# Mutations at a nanobody interface with a Bacillota N-acetyltransferase

The target is an N-acetyltransferase from Bacillota, or possibly one domain of it. Its binding site spans strands, loops and helices, mixing hydrophobic side chains with polar and charged groups.

Target sequence: MNEIQHIDKQFIIGEIEHPKAFLSYFESGDKEISIDHTVVSPELRGQGIAKQLVDEAVKYAKAHDLKIVPICSYVRKVIEATPEYHDVLVK

Starting nanobody (VHH) sequence: QVQLQESGGGLVQPGGSLRLSCAASGSTSSSYSWGWYRQAPGKQREPVAISIDEDRLYYAEPVKGRFTISRDNAQNKVYLQMNSLKPEDTAVYYCWLDYADDMGSSWGQGTQVTVSS

Predicted starting complex, target first:
């Protein structure tokens, strides 16, 4: 299991300065975050790492009563395909 | 990989207007997020305006009502109309494209916008 760290508006796997994978967001409104990047290093591809990062971001949003704007195309696809995540989308 | 080229930057007085243009070299999709970030001296690069898909737009709070993003998929271009410019809008403006089916994105080389009397 890859340990995901939540630091500086990123969810990170690996070293903070040289992450093996990350998802980044920015605060885009009251109780709203926009996720603009999801990056996975080649050595971690095919292991579901990008999905794990999205799951963690959604968990964070739900825990803090936040909505998500899925700027990142990968995040958009995951949330649209996952009915239980639809509540976190900005209307 | 799509390459992006910005144009339209320059020097303008406060209250003036500029229109930035970004051309893509290659096919783009209406499902790609495509837009603009900026980086002012001594600050981190920040999002300005993004066309997330055909139906959704993001604008940073300081630019709402003053900037308008528009997208011409037929010509593979995205535009940023910048009205009522303020000195705090001074920055290098970067075009950014996120691929819908890839784990990657493209950045332009940047165009300087300077708002000064």
């Amino acid at each position: 299991m890859n340990e995901i760290q939540h630091i500086d508006k990123q969810f990170i796997i690996g070293e903070i300065e040289h992450p093996k994978a990350f998802l980044s967001y920015f605060e885009s409104g009251d109780k709203e975050i926009s996720i603009d990047h999801t990056v996975v290093s080649p050595e971690l591809r095919g292991q579901g790492i990008a999905k794990q990062l999205v799951d963690e971001a959604v968990k964070y949003a739900k825990a803090h009563d936040l909505k998500i704007v899925p700027i990142c195309s990968y995040v958009r696809k995951v949330i649209e395909a996952t009915p239980e995540y639809h509540d976190v989308l900005v209307k | 990989q799509v390459q992006l080229q910005e144009s339209g930057g320059g020097l303008v007085q406060p209250g003036g207007s500029l229109r930035l243009s970004c051309a893509a070299s290659g096919s783009t999709s209406s499902s790609y997020s495509w837009g603009w970030y900026r980086q002012a001296p001594g600050k981190q690069r920040e999002p300005v305006a993004i066309s997330i898909d055909e139906d959704r737009l993001y604008y940073a709070e300081p630019v709402k009502g003053r900037f308008t993003i528009s997208r011409d998929n037929a010509q593979n271009k995205v535009y940023l109309q910048m009205n009522s410019l303020k000195p705090e809008d001074t920055a290098v403006y970067y075009c950014w494209l996120d691929y819908a089916d890839d784990m990657g994105s493209s950045w332009g080389q940047g165009t300087q916008v300077t708002v000064s009397s």

All structures and effects described here are model predictions, untested by experiment. Residues are numbered sequentially along each chain, without an antibody numbering scheme. Each candidate is made from, and compared with, the best design so far, called the parent sequence. Mutations are always in the binder.

## CDR1 and CDR3 along the target's Ile71–Lys77 segment

Candidate 1 changes serine 31 to aspartate, aspartate 98 to asparagine and serine 105 to leucine. Originally, the Ser31 backbone hydrogen-bonds to target Arg76, Asp98 bonds to target Ser73, and Ser105 grazes target His37. Against the parent sequence, this variant is predicted to bind more weakly. It cannot be placed reliably on the target, so the cause is unresolved.

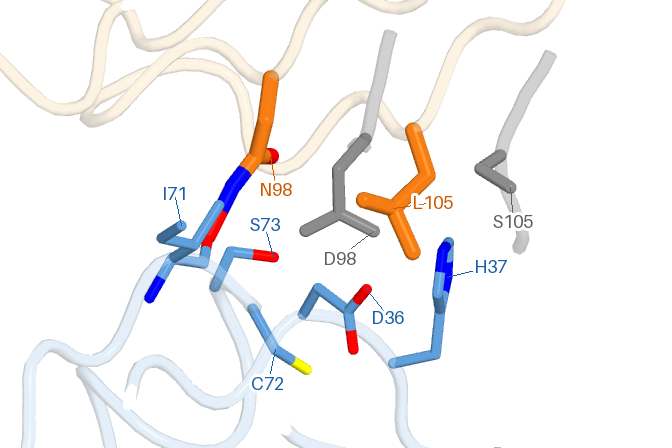
Aspartate 98 to asparagine and serine 105 to leucine, with old side chains gray, new ones orange, and target residues, including His37 and Ser73, blue. Each close-up shows one of several predicted models, with close polar atoms joined by dashes; a bond that most other predictions lack is treated as absent in the text.

Candidate 2 changes serine 33 to threonine. The serine touches target Ile71 and hydrogen-bonds to its backbone and to target Arg76. Predicted binding strength is lower than for the parent sequence. No dependable arrangement emerges; the added methyl group may crowd a closely fitted site.

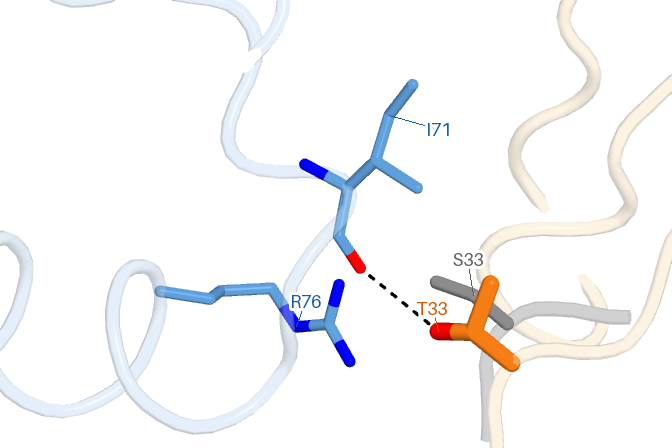
Serine 33 to threonine, beside target Ile71 and Arg76.

Candidate 3 changes aspartate 101 to glutamate and methionine 103 to leucine. Asp101 forms a salt bridge with target Lys77, while Met103 has no stable partner. Put simply, the pair makes the modelled binder stick more tightly. Glu101 loses the bridge, but Leu103 nestles among target Thr38, Val40, Ala50 and Tyr74, and binder Arg56 gains contacts with target Glu32 and Val69. Burying leucine plausibly helps, although neither mutation is tested alone. Both are carried forward.

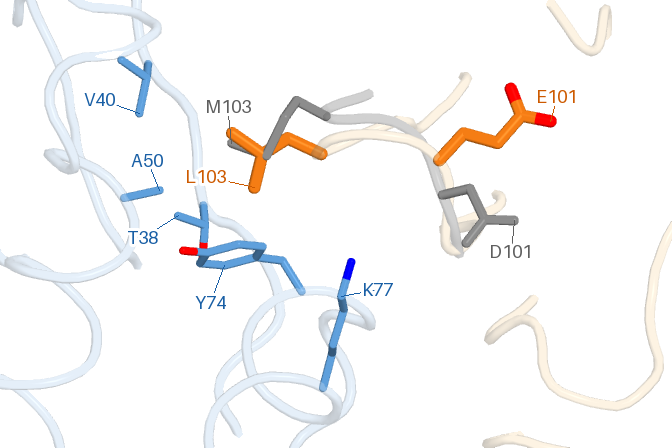
Methionine 103 to leucine and aspartate 101 to glutamate, with target Val40, Tyr74 and Lys77.

## CDR2 and the contacts around target Ser73

Candidate 4 changes arginine 56 to tyrosine and leucine 103 to tryptophan. Arg56 pairs with target Glu32 and touches target Val69 and Val90; Leu103 occupies the hydrophobic patch around target Val40. Predicted binding is greatly diminished, and no credible complex results. A lost salt bridge and an oversized ring could each contribute.

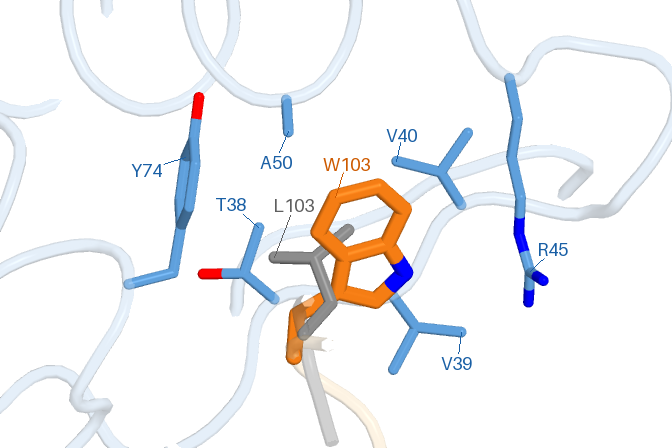
Leucine 103 to tryptophan, with target Val40, Ala50 and Tyr74.

Candidate 5 changes serine 31 to aspartate and aspartate 98 to asparagine. The Ser31 backbone bonds to target Arg76, while Asp98 lies against target Cys72 and hydrogen-bonds to target Ser73 through its backbone and side chain. The computed verdict is worse binding. Asn98 keeps those bonds but leaves Cys72, and the Asp31 backbone bonds to both Ser73 and Arg76. These small shifts do not clearly explain the loss.

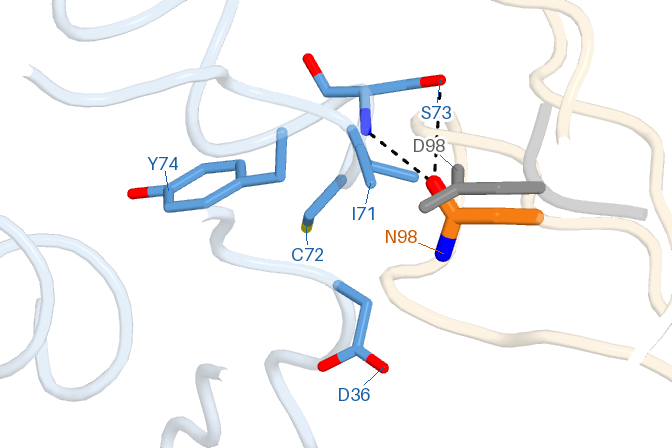
Aspartate 98 to asparagine, with target Cys72, Ser73 and Tyr74.

Candidate 6 combines tyrosine 58 to tryptophan with aspartate 98 to asparagine. Tyr58 rests against target Phe26 and Ser28, and Asp98 holds target Ser73. Relative to the parent sequence, the variant is expected to bind more weakly. Trp58 keeps its neighbours and adds a hydrogen bond to the target Glu27 backbone, but Asn98 switches to target Ile71. Losing the Ser73 bonds may outweigh the addition.

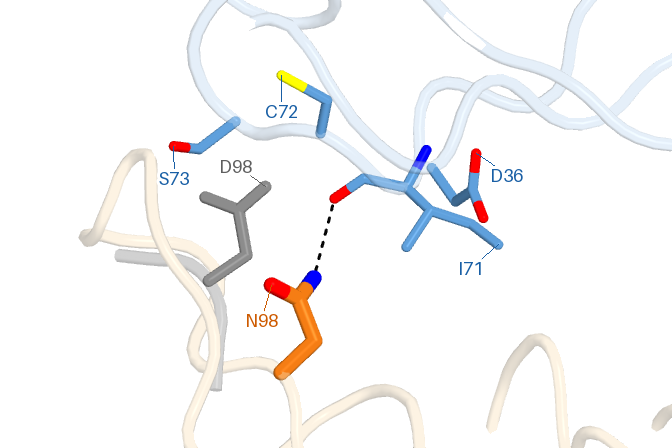
Aspartate 98 to asparagine, with target Asp36, Ile71 and Ser73.

Candidate 7 repeats tyrosine 58 to tryptophan and aspartate 98 to asparagine, adding aspartate 102 to leucine at a position without lasting target contact. Modelled binding strength is below that of the parent sequence. The Leu102 backbone bonds to target Ser73, but Asn98 again turns to target Ile71, which binder Ser33 releases. The new bond apparently cannot offset this rearrangement.

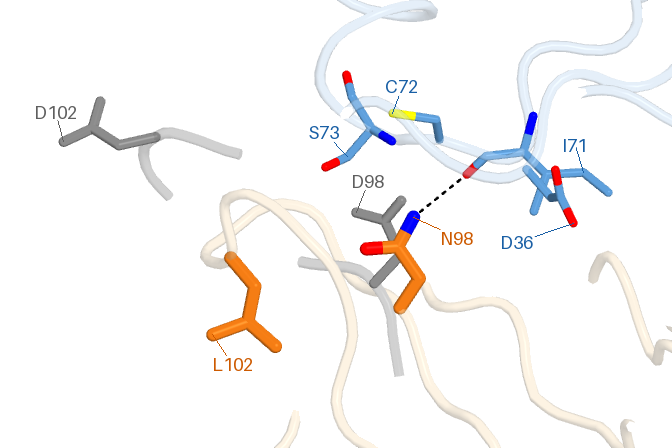
Aspartate 98 to asparagine and aspartate 102 to leucine, near target Ile71 and Ser73.

Candidate 8 changes only aspartate 98 to asparagine, removing the charge beside target Cys72 and Ser73. In short, the binder is predicted to stick less tightly. Asn98 bonds to the target Ile71 backbone instead, while binder Ser31 and Ser33 lose their holds on target Arg76 and Ile71, respectively. Aspartate accepts hydrogen bonds through both oxygens, which probably suits Ser73 better than an amide does.

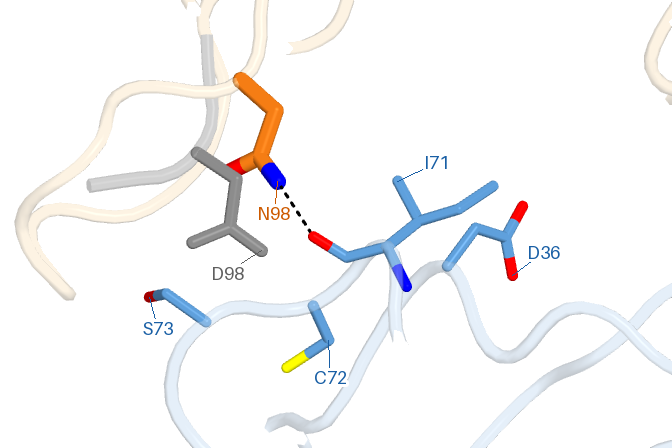
Aspartate 98 to asparagine, beside target Ile71, Cys72 and Ser73.

## The target's Arg76 flank and strand surface

Candidate 9 changes aspartate 53 to phenylalanine, tyrosine 99 to glutamine and serine 105 to leucine. Asp53 scarcely reaches target Arg76, the Tyr99 backbone bonds to target Ser73, and Ser105 has no persistent contact. Computed binding is enhanced. Phe53 lies against target Ser73 and Arg76, Leu105 covers target His37 and Val39, and Gln99 disengages. Binder Ala100 also meets target Ser73 and Tyr74. Added nonpolar contact may outweigh the hydrogen bonds lost, although the credit cannot be divided. All three mutations enter the parent sequence.

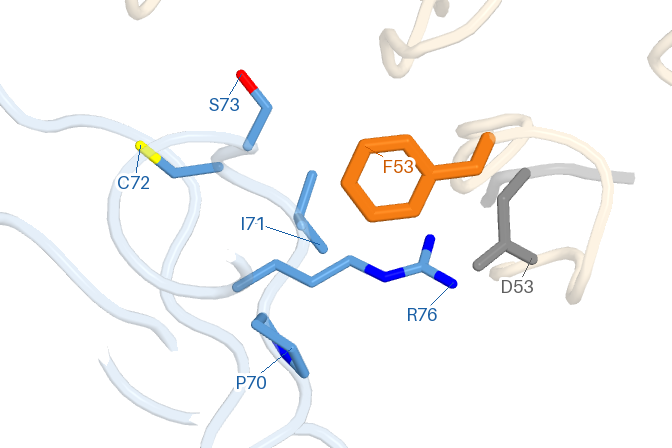
Aspartate 53 to phenylalanine, with target Ile71, Ser73 and Arg76.

Candidate 10 changes serine 31 to glycine and serine 33 to aspartate. Ser31 now lacks a steady partner, whereas Ser33 touches target Ile71 and bonds to its backbone. The prediction is far worse binding, with no well-defined complex. Aspartate cannot donate a hydrogen bond as serine does, and glycine may loosen the loop; either could be responsible.

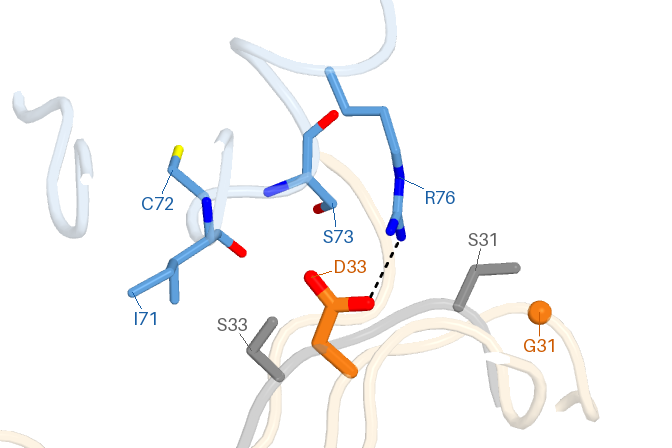
Serine 33 to aspartate and serine 31 to glycine, near target Ile71 and Arg76.

Candidate 11 changes isoleucine 50 to tyrosine, arginine 56 to glycine and leucine 105 to methionine. On the target, Ile50 contacts Phe26 and Ile71, Arg56 contacts Glu32 and Val69, and Leu105 contacts His37 and Val39. Compared with the parent sequence, the variant is predicted to bind far more weakly. Its placement is uncertain, but crowding at position 50 and removal of the Glu32 salt bridge are plausible causes.

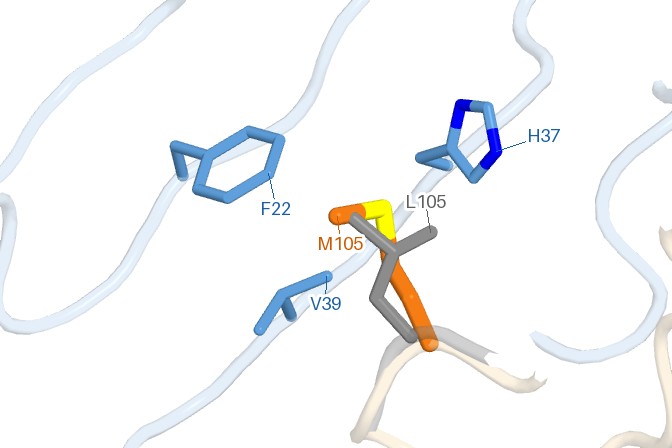
Leucine 105 to methionine, with target Phe22, His37 and Val39.

Candidate 12 changes isoleucine 50 to phenylalanine, aspartate 102 to arginine and leucine 103 to valine. Ile50 touches target Phe26 and Ile71, the Asp102 backbone bonds to target Arg45, and Leu103 fills its patch while its backbone bonds to target Val40 and Arg45. Expected binding strength is lower than for the parent sequence. Phe50 keeps both neighbours, but Arg102 disengages and Val103 retains only nonpolar contact with Val40. Valine may be too short, and arginine may be repelled by Arg45.

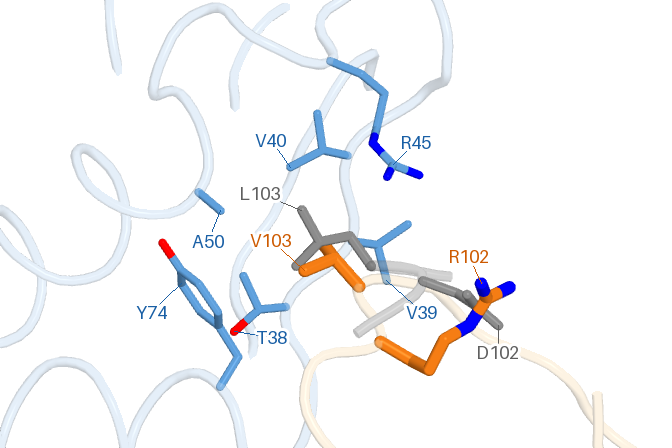
Leucine 103 to valine and aspartate 102 to arginine, with target Val40, Arg45 and Tyr74.

Candidate 13 changes serine 31 to leucine, serine 33 to glutamate and phenylalanine 53 back to aspartate. Ser31 is unengaged, Ser33 holds target Ile71, and Phe53 covers target Ser73 and Arg76. Put simply, the modelled binder sticks much less tightly. No trustworthy orientation is found; a long, charged residue at position 33 and loss of the ring may both hurt.

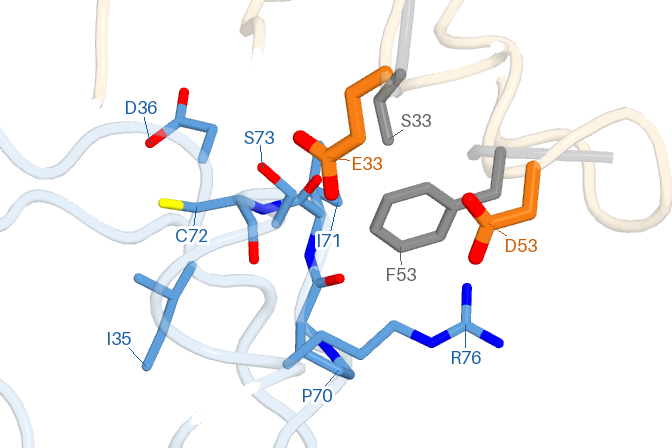
Phenylalanine 53 to aspartate and serine 33 to glutamate, overlaid on the parent's pose near target Ile71, Ser73 and Arg76.

## CDR3 and the far end of CDR2

Candidate 14 changes aspartate 98 to phenylalanine and leucine 103 to isoleucine, altering the partners of target Ser73 and Val40, respectively. Predicted binding is diminished. Phe98 leans on target Asp36 and Ile71 without the Ser73 bonds, and Ile103 touches only target Arg45. Both anchors appear disrupted, so neither mutation can be blamed alone.

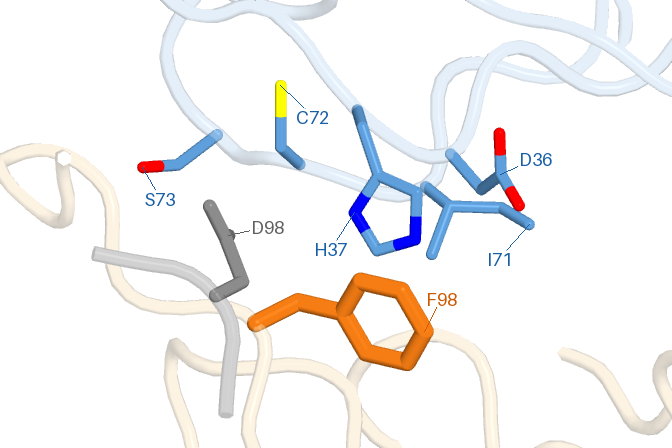
Aspartate 98 to phenylalanine, with target Asp36, Ile71 and Ser73.

Candidate 15 changes aspartate 55 to glutamate and tyrosine 58 to asparagine. Asp55 forms a salt bridge with target Arg76, and Tyr58 touches target Phe26 and Ser28. The computed verdict is no appreciable difference, and the parent sequence stays. Glu55 preserves the bridge and Asn58 still meets Phe26, suggesting that the Ser28 contact matters little.

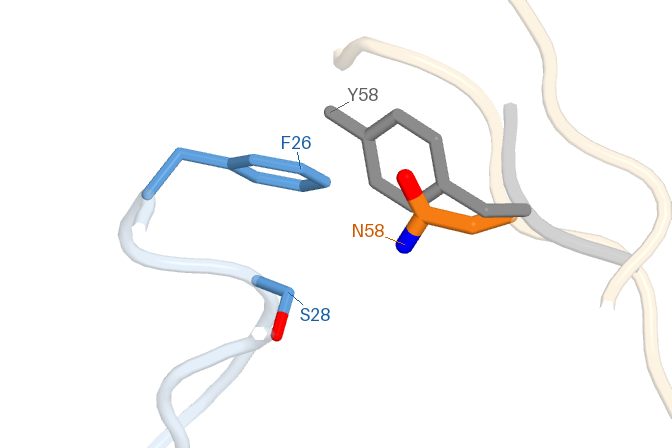
Tyrosine 58 to asparagine, beside target Phe26 and Ser28.

Candidate 16 changes aspartate 98 to isoleucine, replacing the side chain that meets target Cys72 and bonds to target Ser73. Against the parent sequence, the variant is predicted to bind far more weakly. Ile98 keeps only Cys72, and the backbones of binder Asp102 and Leu103 lose their bonds to target Arg45 and Val40, respectively. The aspartate therefore seems to position the rest of CDR3.

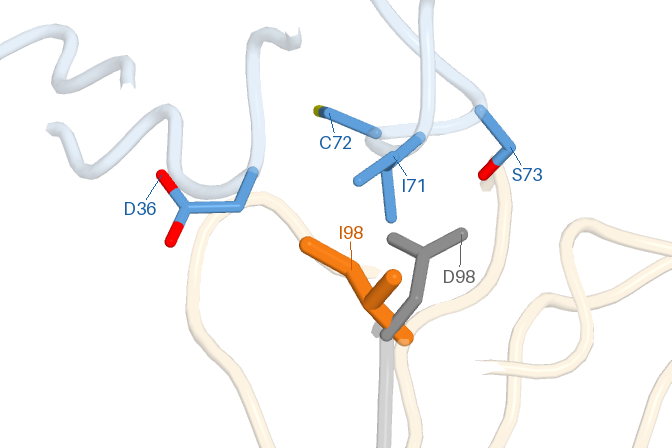
Aspartate 98 to isoleucine, with target Cys72 and Ser73.

Candidate 17 changes leucine 103 to glutamate. The leucine contacts target Val40, Ala50 and Tyr74, with backbone bonds to target Val40 and Arg45. Modelled binding strength falls below that of the parent sequence. Glu103 forms a salt bridge with Arg45 but leaves the patch, suggesting that this charge pair cannot replace hydrophobic burial and backbone pairing.

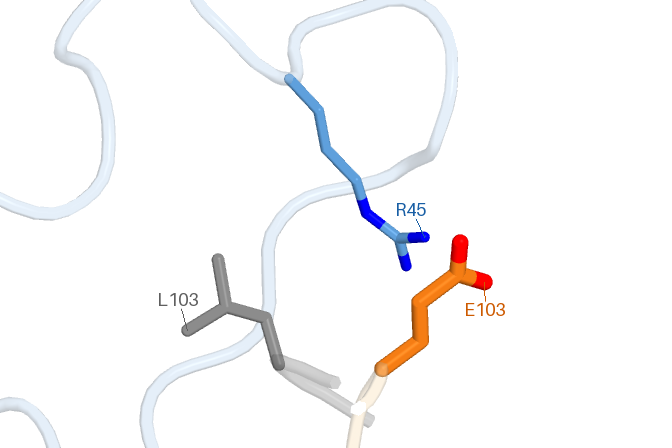
Leucine 103 to glutamate beside target Arg45, with the parent binder overlaid on the new pose.

Candidate 18 changes glycine 104 to threonine. The glycine only brushes target Thr38, Val39 and Arg45. In short, the binder is expected to stick more tightly, and the mutation is kept. Thr104 makes the same glancing contacts, while binder Ala100 leaves target Ser73 and binder Asp102 loses its bond to Arg45. The contacts do not explain the gain; threonine may restrict the loop's flexibility.

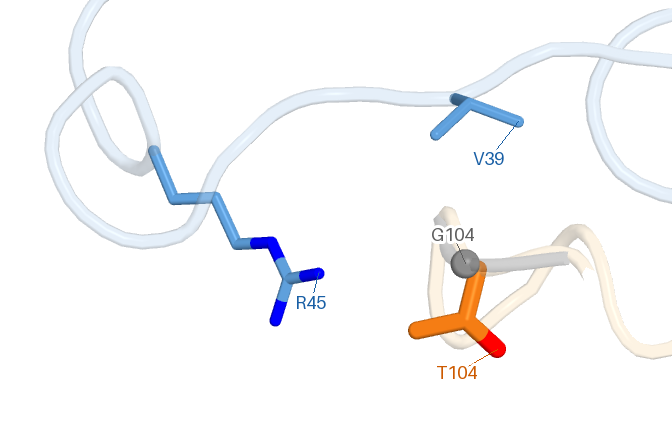
Glycine 104 to threonine, near target Val39 and Arg45.

## The interface as a whole

Candidate 18 is the best design overall, with a confidently modelled interface and far better predicted binding than the starting nanobody. It differs from the start at Phe53, Gln99, Glu101, Leu103, Thr104 and Leu105.

Final sequence: QVQLQESGGGLVQPGGSLRLSCAASGSTSSSYSWGWYRQAPGKQREPVAISIFEDRLYYAEPVKGRFTISRDNAQNKVYLQMNSLKPEDTAVYYCWLDQAEDLTLSWGQGTQVTVSS

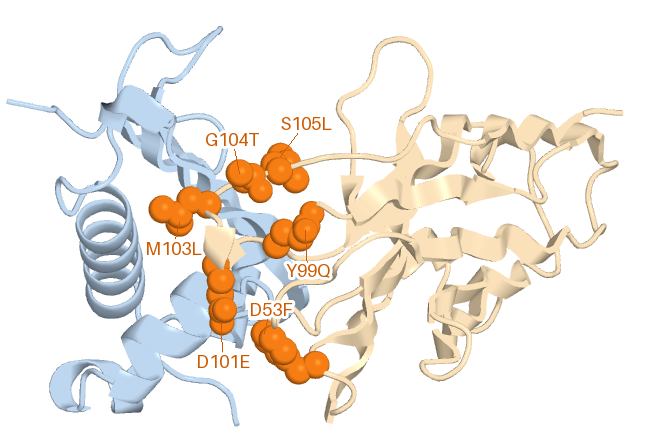
The final complex, with the target pale blue, the binder pale orange and side chains that differ from the start as orange spheres.

In CDR3, the predictions favor aspartate at binder position 98, bonded to target Ser73, and leucine at 103, seated among target Val40, Ala50 and Tyr74. Threonine is preferred to glycine at 104. In CDR1, they favor a small serine at 33 against target Ile71, which binder Ile50, Ile52 and Trp96 also contact.

Evidence from combined mutations supports an aromatic ring at binder position 53 beside target Arg76, leucine at 105 over target His37 and Val39, and arginine at 56 opposite target Glu32. Positions 55 and 58 appear more tolerant, accepting glutamate and asparagine together.

The predictions disfavor an amide or hydrophobic residue at 98, threonine at 33 and glutamate at 103. Acids at 33, and tryptophan or β-branched residues at 103, also fare poorly, though only tested alongside other mutations. On this target, a new hydrogen bond or salt bridge is unlikely to repay the loss of an established anchor.